Biochemist: The target is a bacterial DUF503 domain-containing protein.

Target sequence: MSQYFMFFVVTKLTFERQTTPHEGRELAALVEKLRARFKISVEIADEFHKGGEAGVVVAAVHTSEMKLSSLIDSISDACEDSGFGRIHSENTILEDFEAFQDEHED

Starting minibinder: MPRVAEERLGNVVLRASVDGPPQVTLTFRDRRGRTKTLIQPKSPRRVQNFIENMLEEPGEFEAFLRFIADNEALAHRAFRRFVRYYARRRARRR

The predicted pose of the binder on its target:
Amino acid sequence: MSQYFMFFVVTKLTFERQTTPHEGRELAALVEKLRARFKISVEIADEFHKGGEAGVVVAAVHTSEMKLSSLIDSISDACEDSGFGRIHSENTILEDFEAFQDEHED
Amino acid sequence: MPRVAEERLGNVVLRASVDGPPQVTLTFRDRRGRTKTLIQPKSPRRVQNFIENMLEEPGEFEAFLRFIADNEALAHRAFRRFVRYYARRRARRR
Repeated sequence: MSQYFMFFVVTKLTFERQTTPHEGRELAALVEKLRARFKISVEIADEFHKGGEAGVVVAAVHTSEMKLSSLIDSISDACEDSGFGRIHSENTILEDFEAFQDEHED
Repeated sequence: MPRVAEERLGNVVLRASVDGPPQVTLTFRDRRGRTKTLIQPKSPRRVQNFIENMLEEPGEFEAFLRFIADNEALAHRAFRRFVRYYARRRARRR
């Protein structure tokens, strides 16, 4: 019997750039490009709404941890290639979904 | 009020803090120079994968175990279960 794995990732990227009046529009455009290219869940980070740094949050699932890690690296590359700004930070939660289920089956 | 412990183990900085949620994080630079932070893993498998891939020297492993023990109240149970599992294995080899 094959073991089934499911992983999820949530990553927040923040950007180092000078604030401009067009920043919200540029960030929205970046989000749309990421959605179109990677077909993932992407949203503007809540800190931006509260006046903080520009950022995005991405989320994905996959049966391969390695493919999720590679996906996040590709998204980071695409963000920097876009010219929106340099990545200031990348904060990641990556977990094995089955590990949560095992701890609750007792 | 803020309690912070940090320790560098080669390319990785372990940080235990209460600045926000009580937690342990692992921060490192990738080969492209980007700073990556893994927010405290919540499964023993994720903890083990980190140790096997990121810590290279025997002393780093010992320092990791001491750091978790010294900051036990902040460490997720996955870290603590991993440390206890490893300690149990070493006790049997005696």

All structures and binding effects here are computed, not measured.

I need a binder at least as good as the starting one. Does K36S+T37R+L38T+K42H clear that bar?

Structural biologist: No, it is predicted to fall short. In the starting binder, Lys36 forms salt bridges with target Asp73 and Glu90, while Thr37 pairs its backbone with target Glu90 and Thr92. Binder Leu38 rests on target Thr92, and binder Lys42 hydrogen-bonds through its backbone to target Glu95. The variant has no reliable pose, so lost charge pairing is only a possible cause.

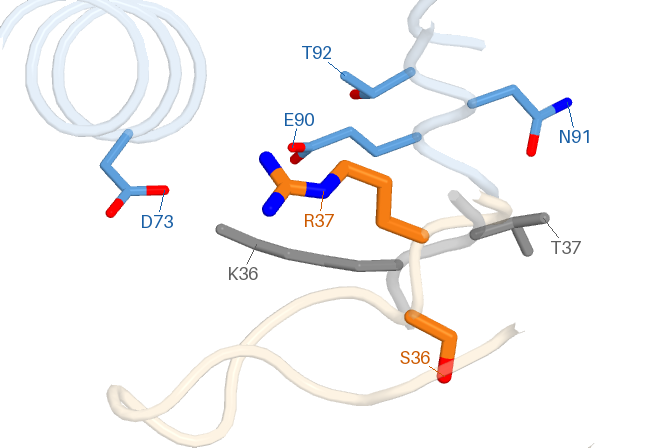
T37R+K36S laid onto the earlier pose near target Asp73, Glu90, Asn91 and Thr92, with old side chains gray, new ones orange and target residues blue. Only one of the repeated predictions is pictured each time, with dashes for its possible hydrogen bonds; the description keeps to bonds found in a majority of the models.

Biochemist: Give a verdict on R45G+R46K+R77F+R81M: tighter, looser, or the same binding?

Structural biologist: Looser, by prediction. The binder's helical Arg45, Arg46 and Arg77 pair with target Asp96, Glu65 and Glu103, respectively, and its Arg81 grazes that last glutamate. Only position 46 stays positive, which may reduce attraction to this acidic surface, though the new contacts are uncertain.

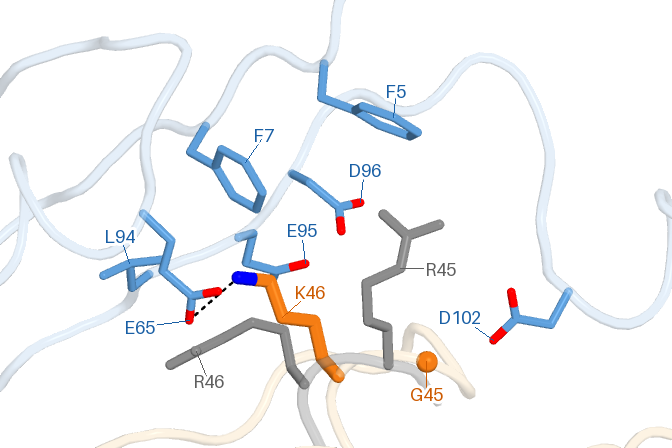
R46K+R45G near target Glu65, Leu94 and Asp96.

Biochemist: Weaker or stronger: the binder with K36R+R46Q?

Structural biologist: Weaker, as modelled. Binder Arg46 bridges to target Glu65 and hydrogen-bonds to the backbone of target Leu94. Glutamine cannot form that salt bridge, whereas arginine at 36 keeps the charge facing target Asp73 and Glu90. Without a dependable pose or separate variants, I can't divide the blame.

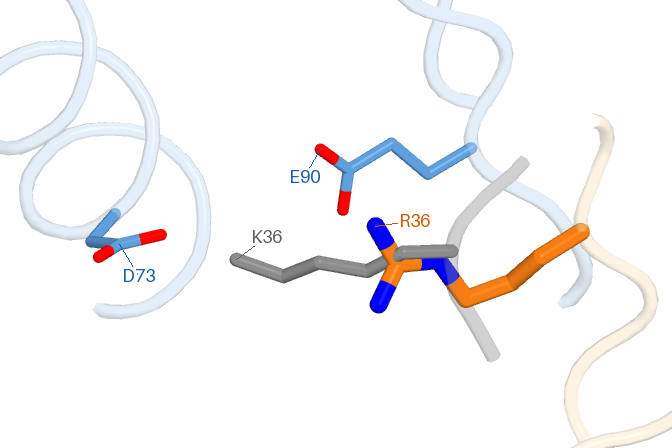
K36R beside target Asp73 and Glu90.

Biochemist: Does T37V+R46Q make this a weaker binder?

Structural biologist: Yes, it is expected to be weaker. Valine keeps the branched shape of binder Thr37 but drops its hydroxyl beside target Asn91, and position 46 again loses the charge facing target Glu65. Both designs containing R46Q do worse, which casts suspicion on it, but neither isolates it or gives a trustworthy pose.

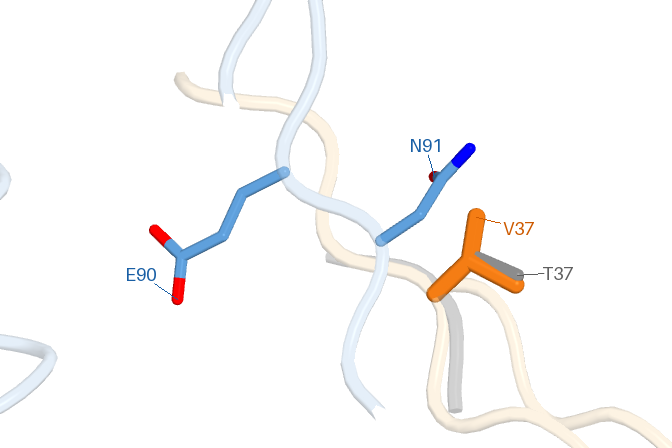
T37V beside target Glu90 and Asn91.

Biochemist: Relative to the running best, is R34H+K36R a tighter or a looser binder?

Structural biologist: Looser, in the prediction. Binder Arg34 lies against target Ser76 and Ile87 and forms salt bridges with Asp77 and Glu80 on the target's helix. Histidine is shorter and mostly neutral, so it probably cannot do both jobs. The variant's placement is unresolved, and the bulkier arginine at 36 may also matter.

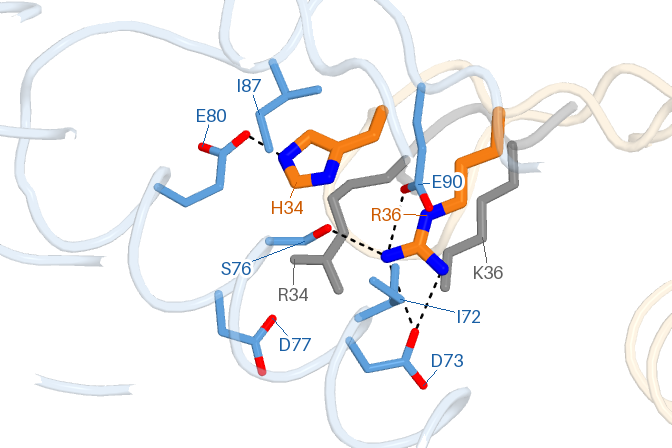
R34H+K36R near target Asp73, Asp77, Glu80 and Glu90.

Biochemist: Is K42P+R45A at least as good as the running best?

Structural biologist: No, its predicted binding falls short. Proline restricts the binder loop where Lys42 makes a backbone hydrogen bond to target Glu95, and alanine at 45 removes the charge paired with target Asp96. Either could hurt, but there is no clear pose to check.

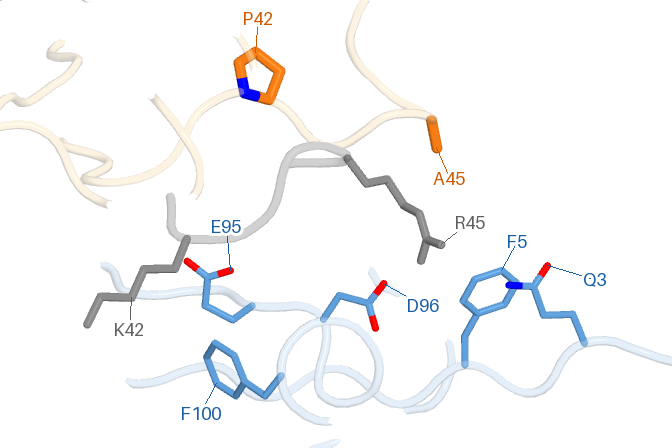
K42P+R45A laid onto the earlier pose near target Glu95 and Asp96.

Biochemist: Your verdict on R32K+T37G+I39L+R45A: tighter, looser, or the same?

Structural biologist: Computed to be looser. Binder Thr37 and Ile39 pair their backbones with the target's strand and pack against its Asn91 and Ile93. Both are beta-branched, which suits a strand, so glycine and leucine may weaken that pairing. The binder also loses Arg45's charge, while its Arg32 only brushes target Asp77 to begin with. The new arrangement is uncertain.

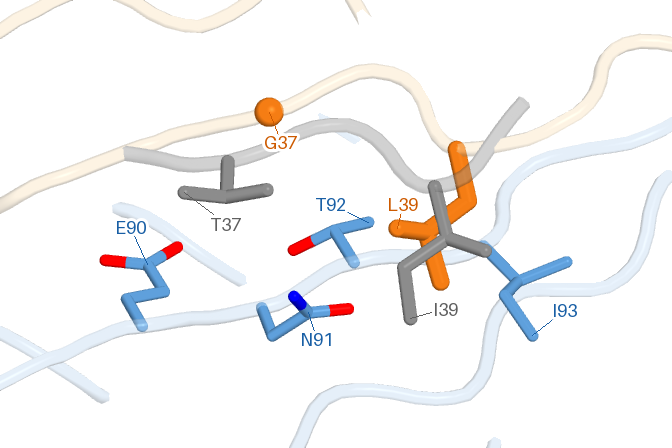
T37G+I39L along target Glu90, Asn91, Thr92 and Ile93.

Biochemist: Weaker or stronger with R34Y+T37R+I39W+P41N?

Structural biologist: Predicted weaker. Tyrosine cannot replace binder Arg34's salt bridges to target Asp77 and Glu80, and arginine and tryptophan may crowd target Asn91 and Ile93. Binder Pro41 has only a glancing contact with target Glu95 to lose. These are inferences, since the variant cannot be placed reliably.

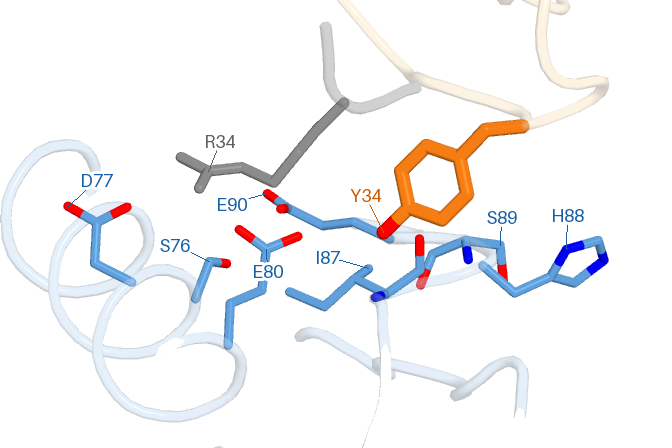
R34Y laid onto the earlier pose near target Ser76, Asp77, Glu80 and Ile87.

Biochemist: Does R32H+R77H weaken binding?

Structural biologist: Yes, according to the prediction. Binder Arg32 skims target Asp77, and binder Arg77 pairs with target Glu103. Histidines would give up most of that positive charge, a plausible cost, although their own contacts are unresolved.

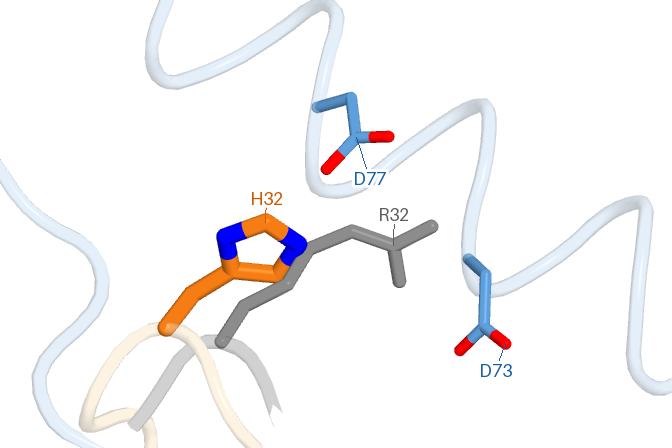
R32H near target Asp73 and Asp77.

Biochemist: Against the running best, is R34E+T35D tighter or looser?

Structural biologist: Looser, as computed. Glutamate reverses the charge facing target Asp77 and Glu80, and aspartate adds another acid where binder Thr35 lightly meets target Ser89 and Glu90. Repulsion seems likely, though no convincing pose emerges. The starting design remains the running best.

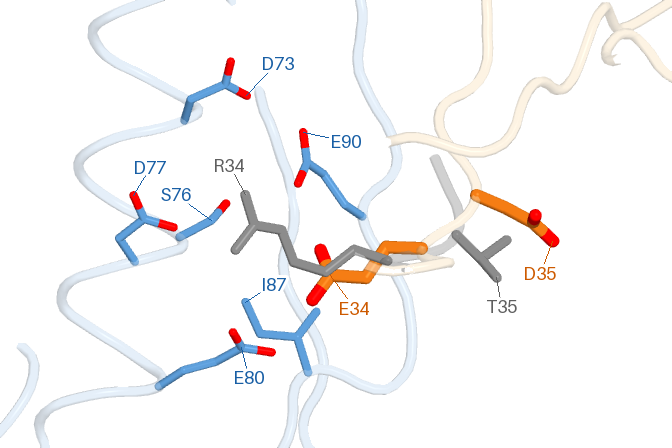
R34E+T35D laid onto the earlier pose near target Asp77, Glu80 and Glu90.

Biochemist: I need to match the running best at least. Does Q40R+L74E clear that bar?

Structural biologist: Yes, and it is predicted to surpass it by far. Binder Gln40 hardly reaches target Glu95, whereas the longer, positive Arg40 packs against it and forms a salt bridge. Binder Leu74 has no stable contact, and Glu74 just grazes target Met66.

The pose also shifts, bringing binder His76 against target Ser69, Thr92 and Leu94. Binder Lys42 loses its hydrogen bond to target Glu95, and binder Arg46 loses its bonds to target Glu65 and Leu94. The new salt bridge and packing may outweigh those losses, but neither mutation can take sole credit. Both carry forward in the new running best.

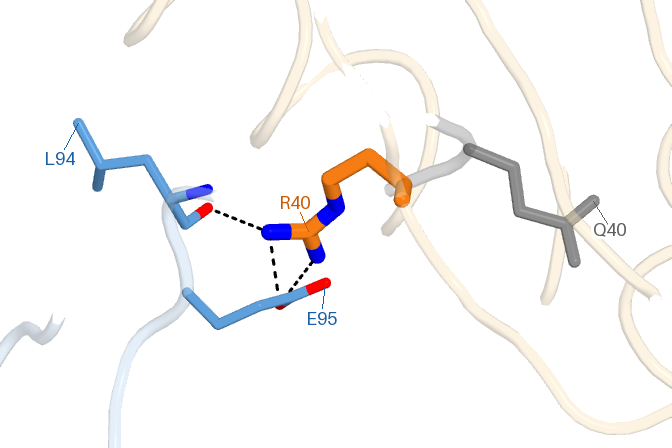
Q40R beside target Leu94 and Glu95.

Biochemist: Give a verdict on I39K+R45P+E74I+R77E: tighter, looser, or the same?

Structural biologist: Modelled as looser. Binder Lys39 keeps the backbone pairing with target Thr92 but leans on target Asn91 instead of Ile93, giving up a hydrophobic match. Positions 45 and 74 lose faint contacts with target Asp106 and Met66, and proline may disturb the binder's first helix. Position 77, which lies against target Glu65 in the shifted pose, stays there but now brings a like charge.

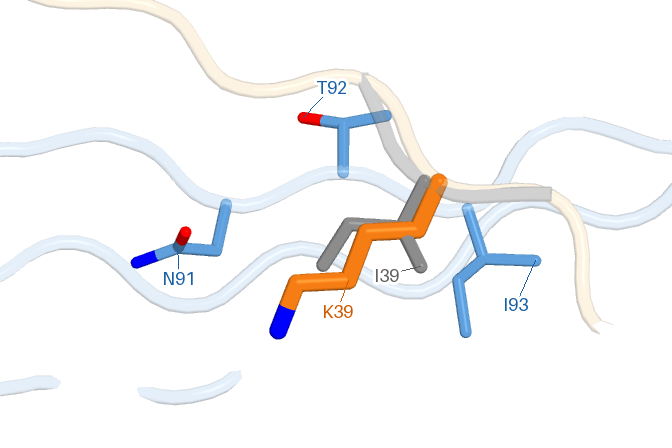
I39K beside target Asn91, Thr92 and Ile93.

Biochemist: Weaker or stronger: the binder with A5L+E7R+F79H+R90P?

Structural biologist: Stronger, by prediction. None of these positions holds a lasting target contact before or after, so direct contacts don't explain it. Elsewhere, binder Arg46 and Arg88 gain salt bridges to target Asp102 and Glu98, respectively. An indirect effect of shape or overall charge is possible. All four mutations join the running best.

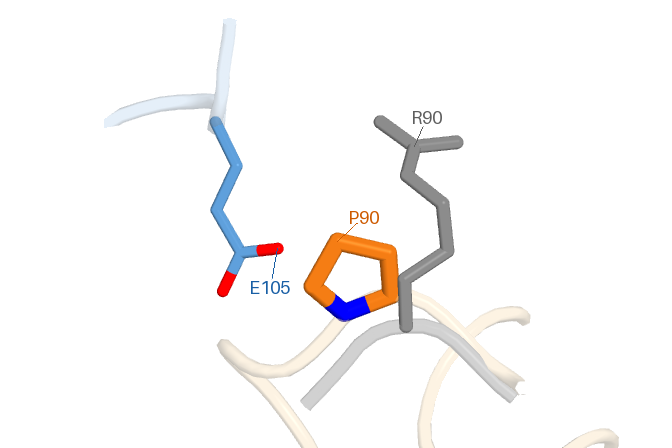
R90P with target Glu105.

Biochemist: Does V18L+K36R+P41R+R45E make it a weaker binder?

Structural biologist: Yes, far weaker in the prediction. Binder Arg36 keeps lysine's salt bridges to target Asp73 and Glu90, position 18 stays out of contact, and position 41 remains marginal. Position 45 loses a slight touch with target His104. Those changes hardly explain so large a drop, but binder Arg46 also loses its bridge to target Asp102, and binder Arg77 its packing on target Glu65. A negative charge at 45 might unsettle the target's acidic tail.

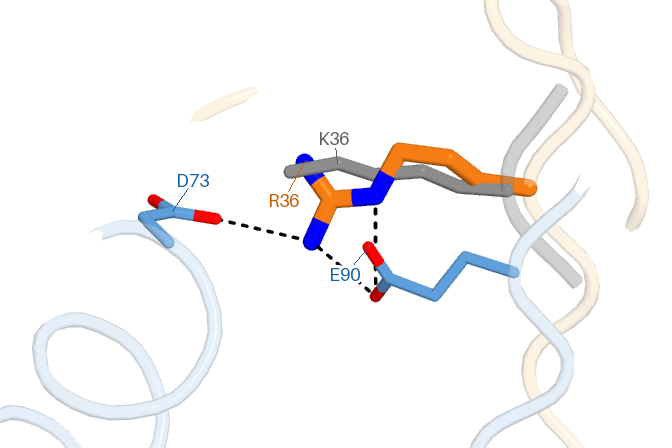
K36R with target Asp73 and Glu90.

Biochemist: Relative to the running best, is R34S+H76N tighter or looser?

Structural biologist: Much looser, as modelled. Serine lacks the reach and charge that let binder Arg34 engage target Asp77, Glu80 and Ile87. Asparagine lacks the ring of binder His76, which sits against target Ser69, Thr92 and Leu94. Two anchors are probably weakened together, though the variant has no reliable pose to confirm it.

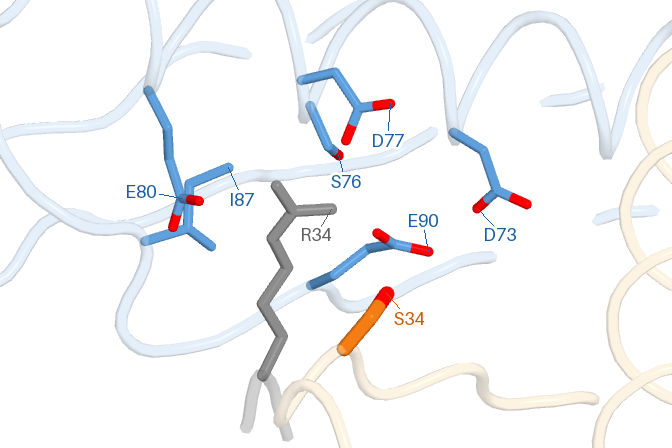
R34S laid onto the earlier pose near target Ser76, Asp77, Glu80 and Ile87.

Biochemist: Does R32A+L38S at least match the running best?

Structural biologist: No, it is predicted to fall far short. In the running best, binder Arg32 forms a salt bridge with target Asp77, which alanine loses. Position 38 only brushes target Thr92 as either leucine or serine. Yet binder Arg34 stops packing on target Ser76, and binder His76 on target Ser69 and Leu94, so the replaced residues may help position their neighbours.

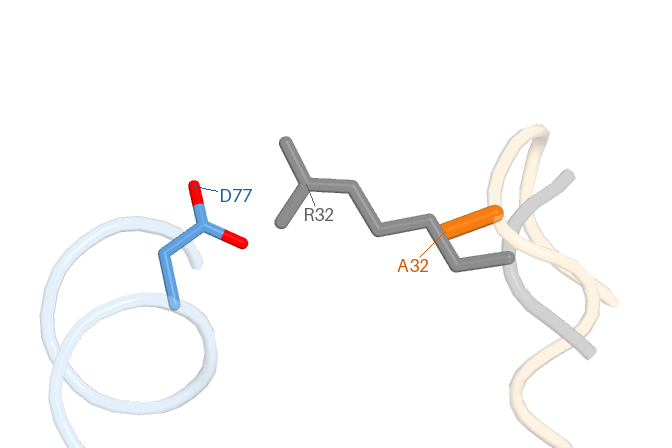
R32A near target Asp77.

Biochemist: Which design is best overall?

Structural biologist: The one combining Q40R+L74E with A5L+E7R+F79H+R90P. It is predicted to bind far better than the start, with a confidently modelled interface.

Its sequence: MPRVLERRLGNVVLRASVDGPPQVTLTFRDRRGRTKTLIRPKSPRRVQNFIENMLEEPGEFEAFLRFIADNEAEAHRAHRRFVRYYARRPARRR

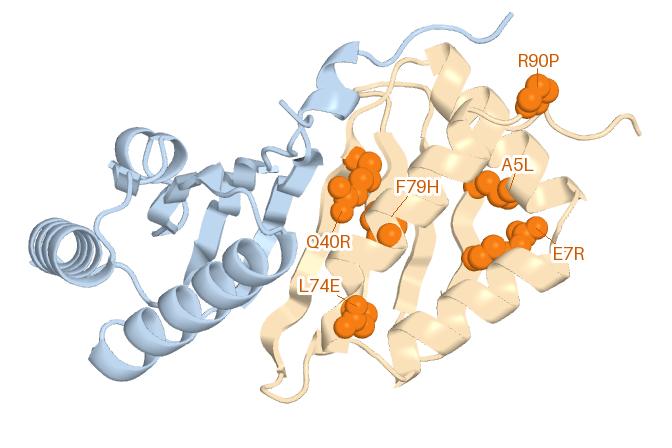
The whole final complex, with the target pale blue, the binder pale orange and side chains that differ from the start as orange spheres.

Biochemist: What does this target want from a binder?

Structural biologist: The predictions favor a paired strand surrounded by long, positive side chains. Binder Thr35, Thr37 and Ile39, all beta-branched, pair their backbones with target Glu90 and Thr92, and the isoleucine offers a hydrophobic partner to target Ile93. Around them, binder Arg32 and Arg34 meet target Asp77, with Arg34 also reaching target Glu80. Binder Lys36 meets target Asp73 and Glu90, and binder Arg40 meets target Glu95.

From the binder's helices, His76 supplies a ring against target Ser69, Thr92 and Leu94, and Arg46 holds the target's tail at Asp102. Binder Arg77, Arg80, Arg84 and Arg88 line the acidic patch of target Glu65, Asp96 and Glu98.

The predictions disfavor removing or reversing those positive charges, shrinking His76 or Leu38, and replacing the strand's beta-branched residues. Because the mutations come in groups, these preferences are better supported as a pattern than at any single position.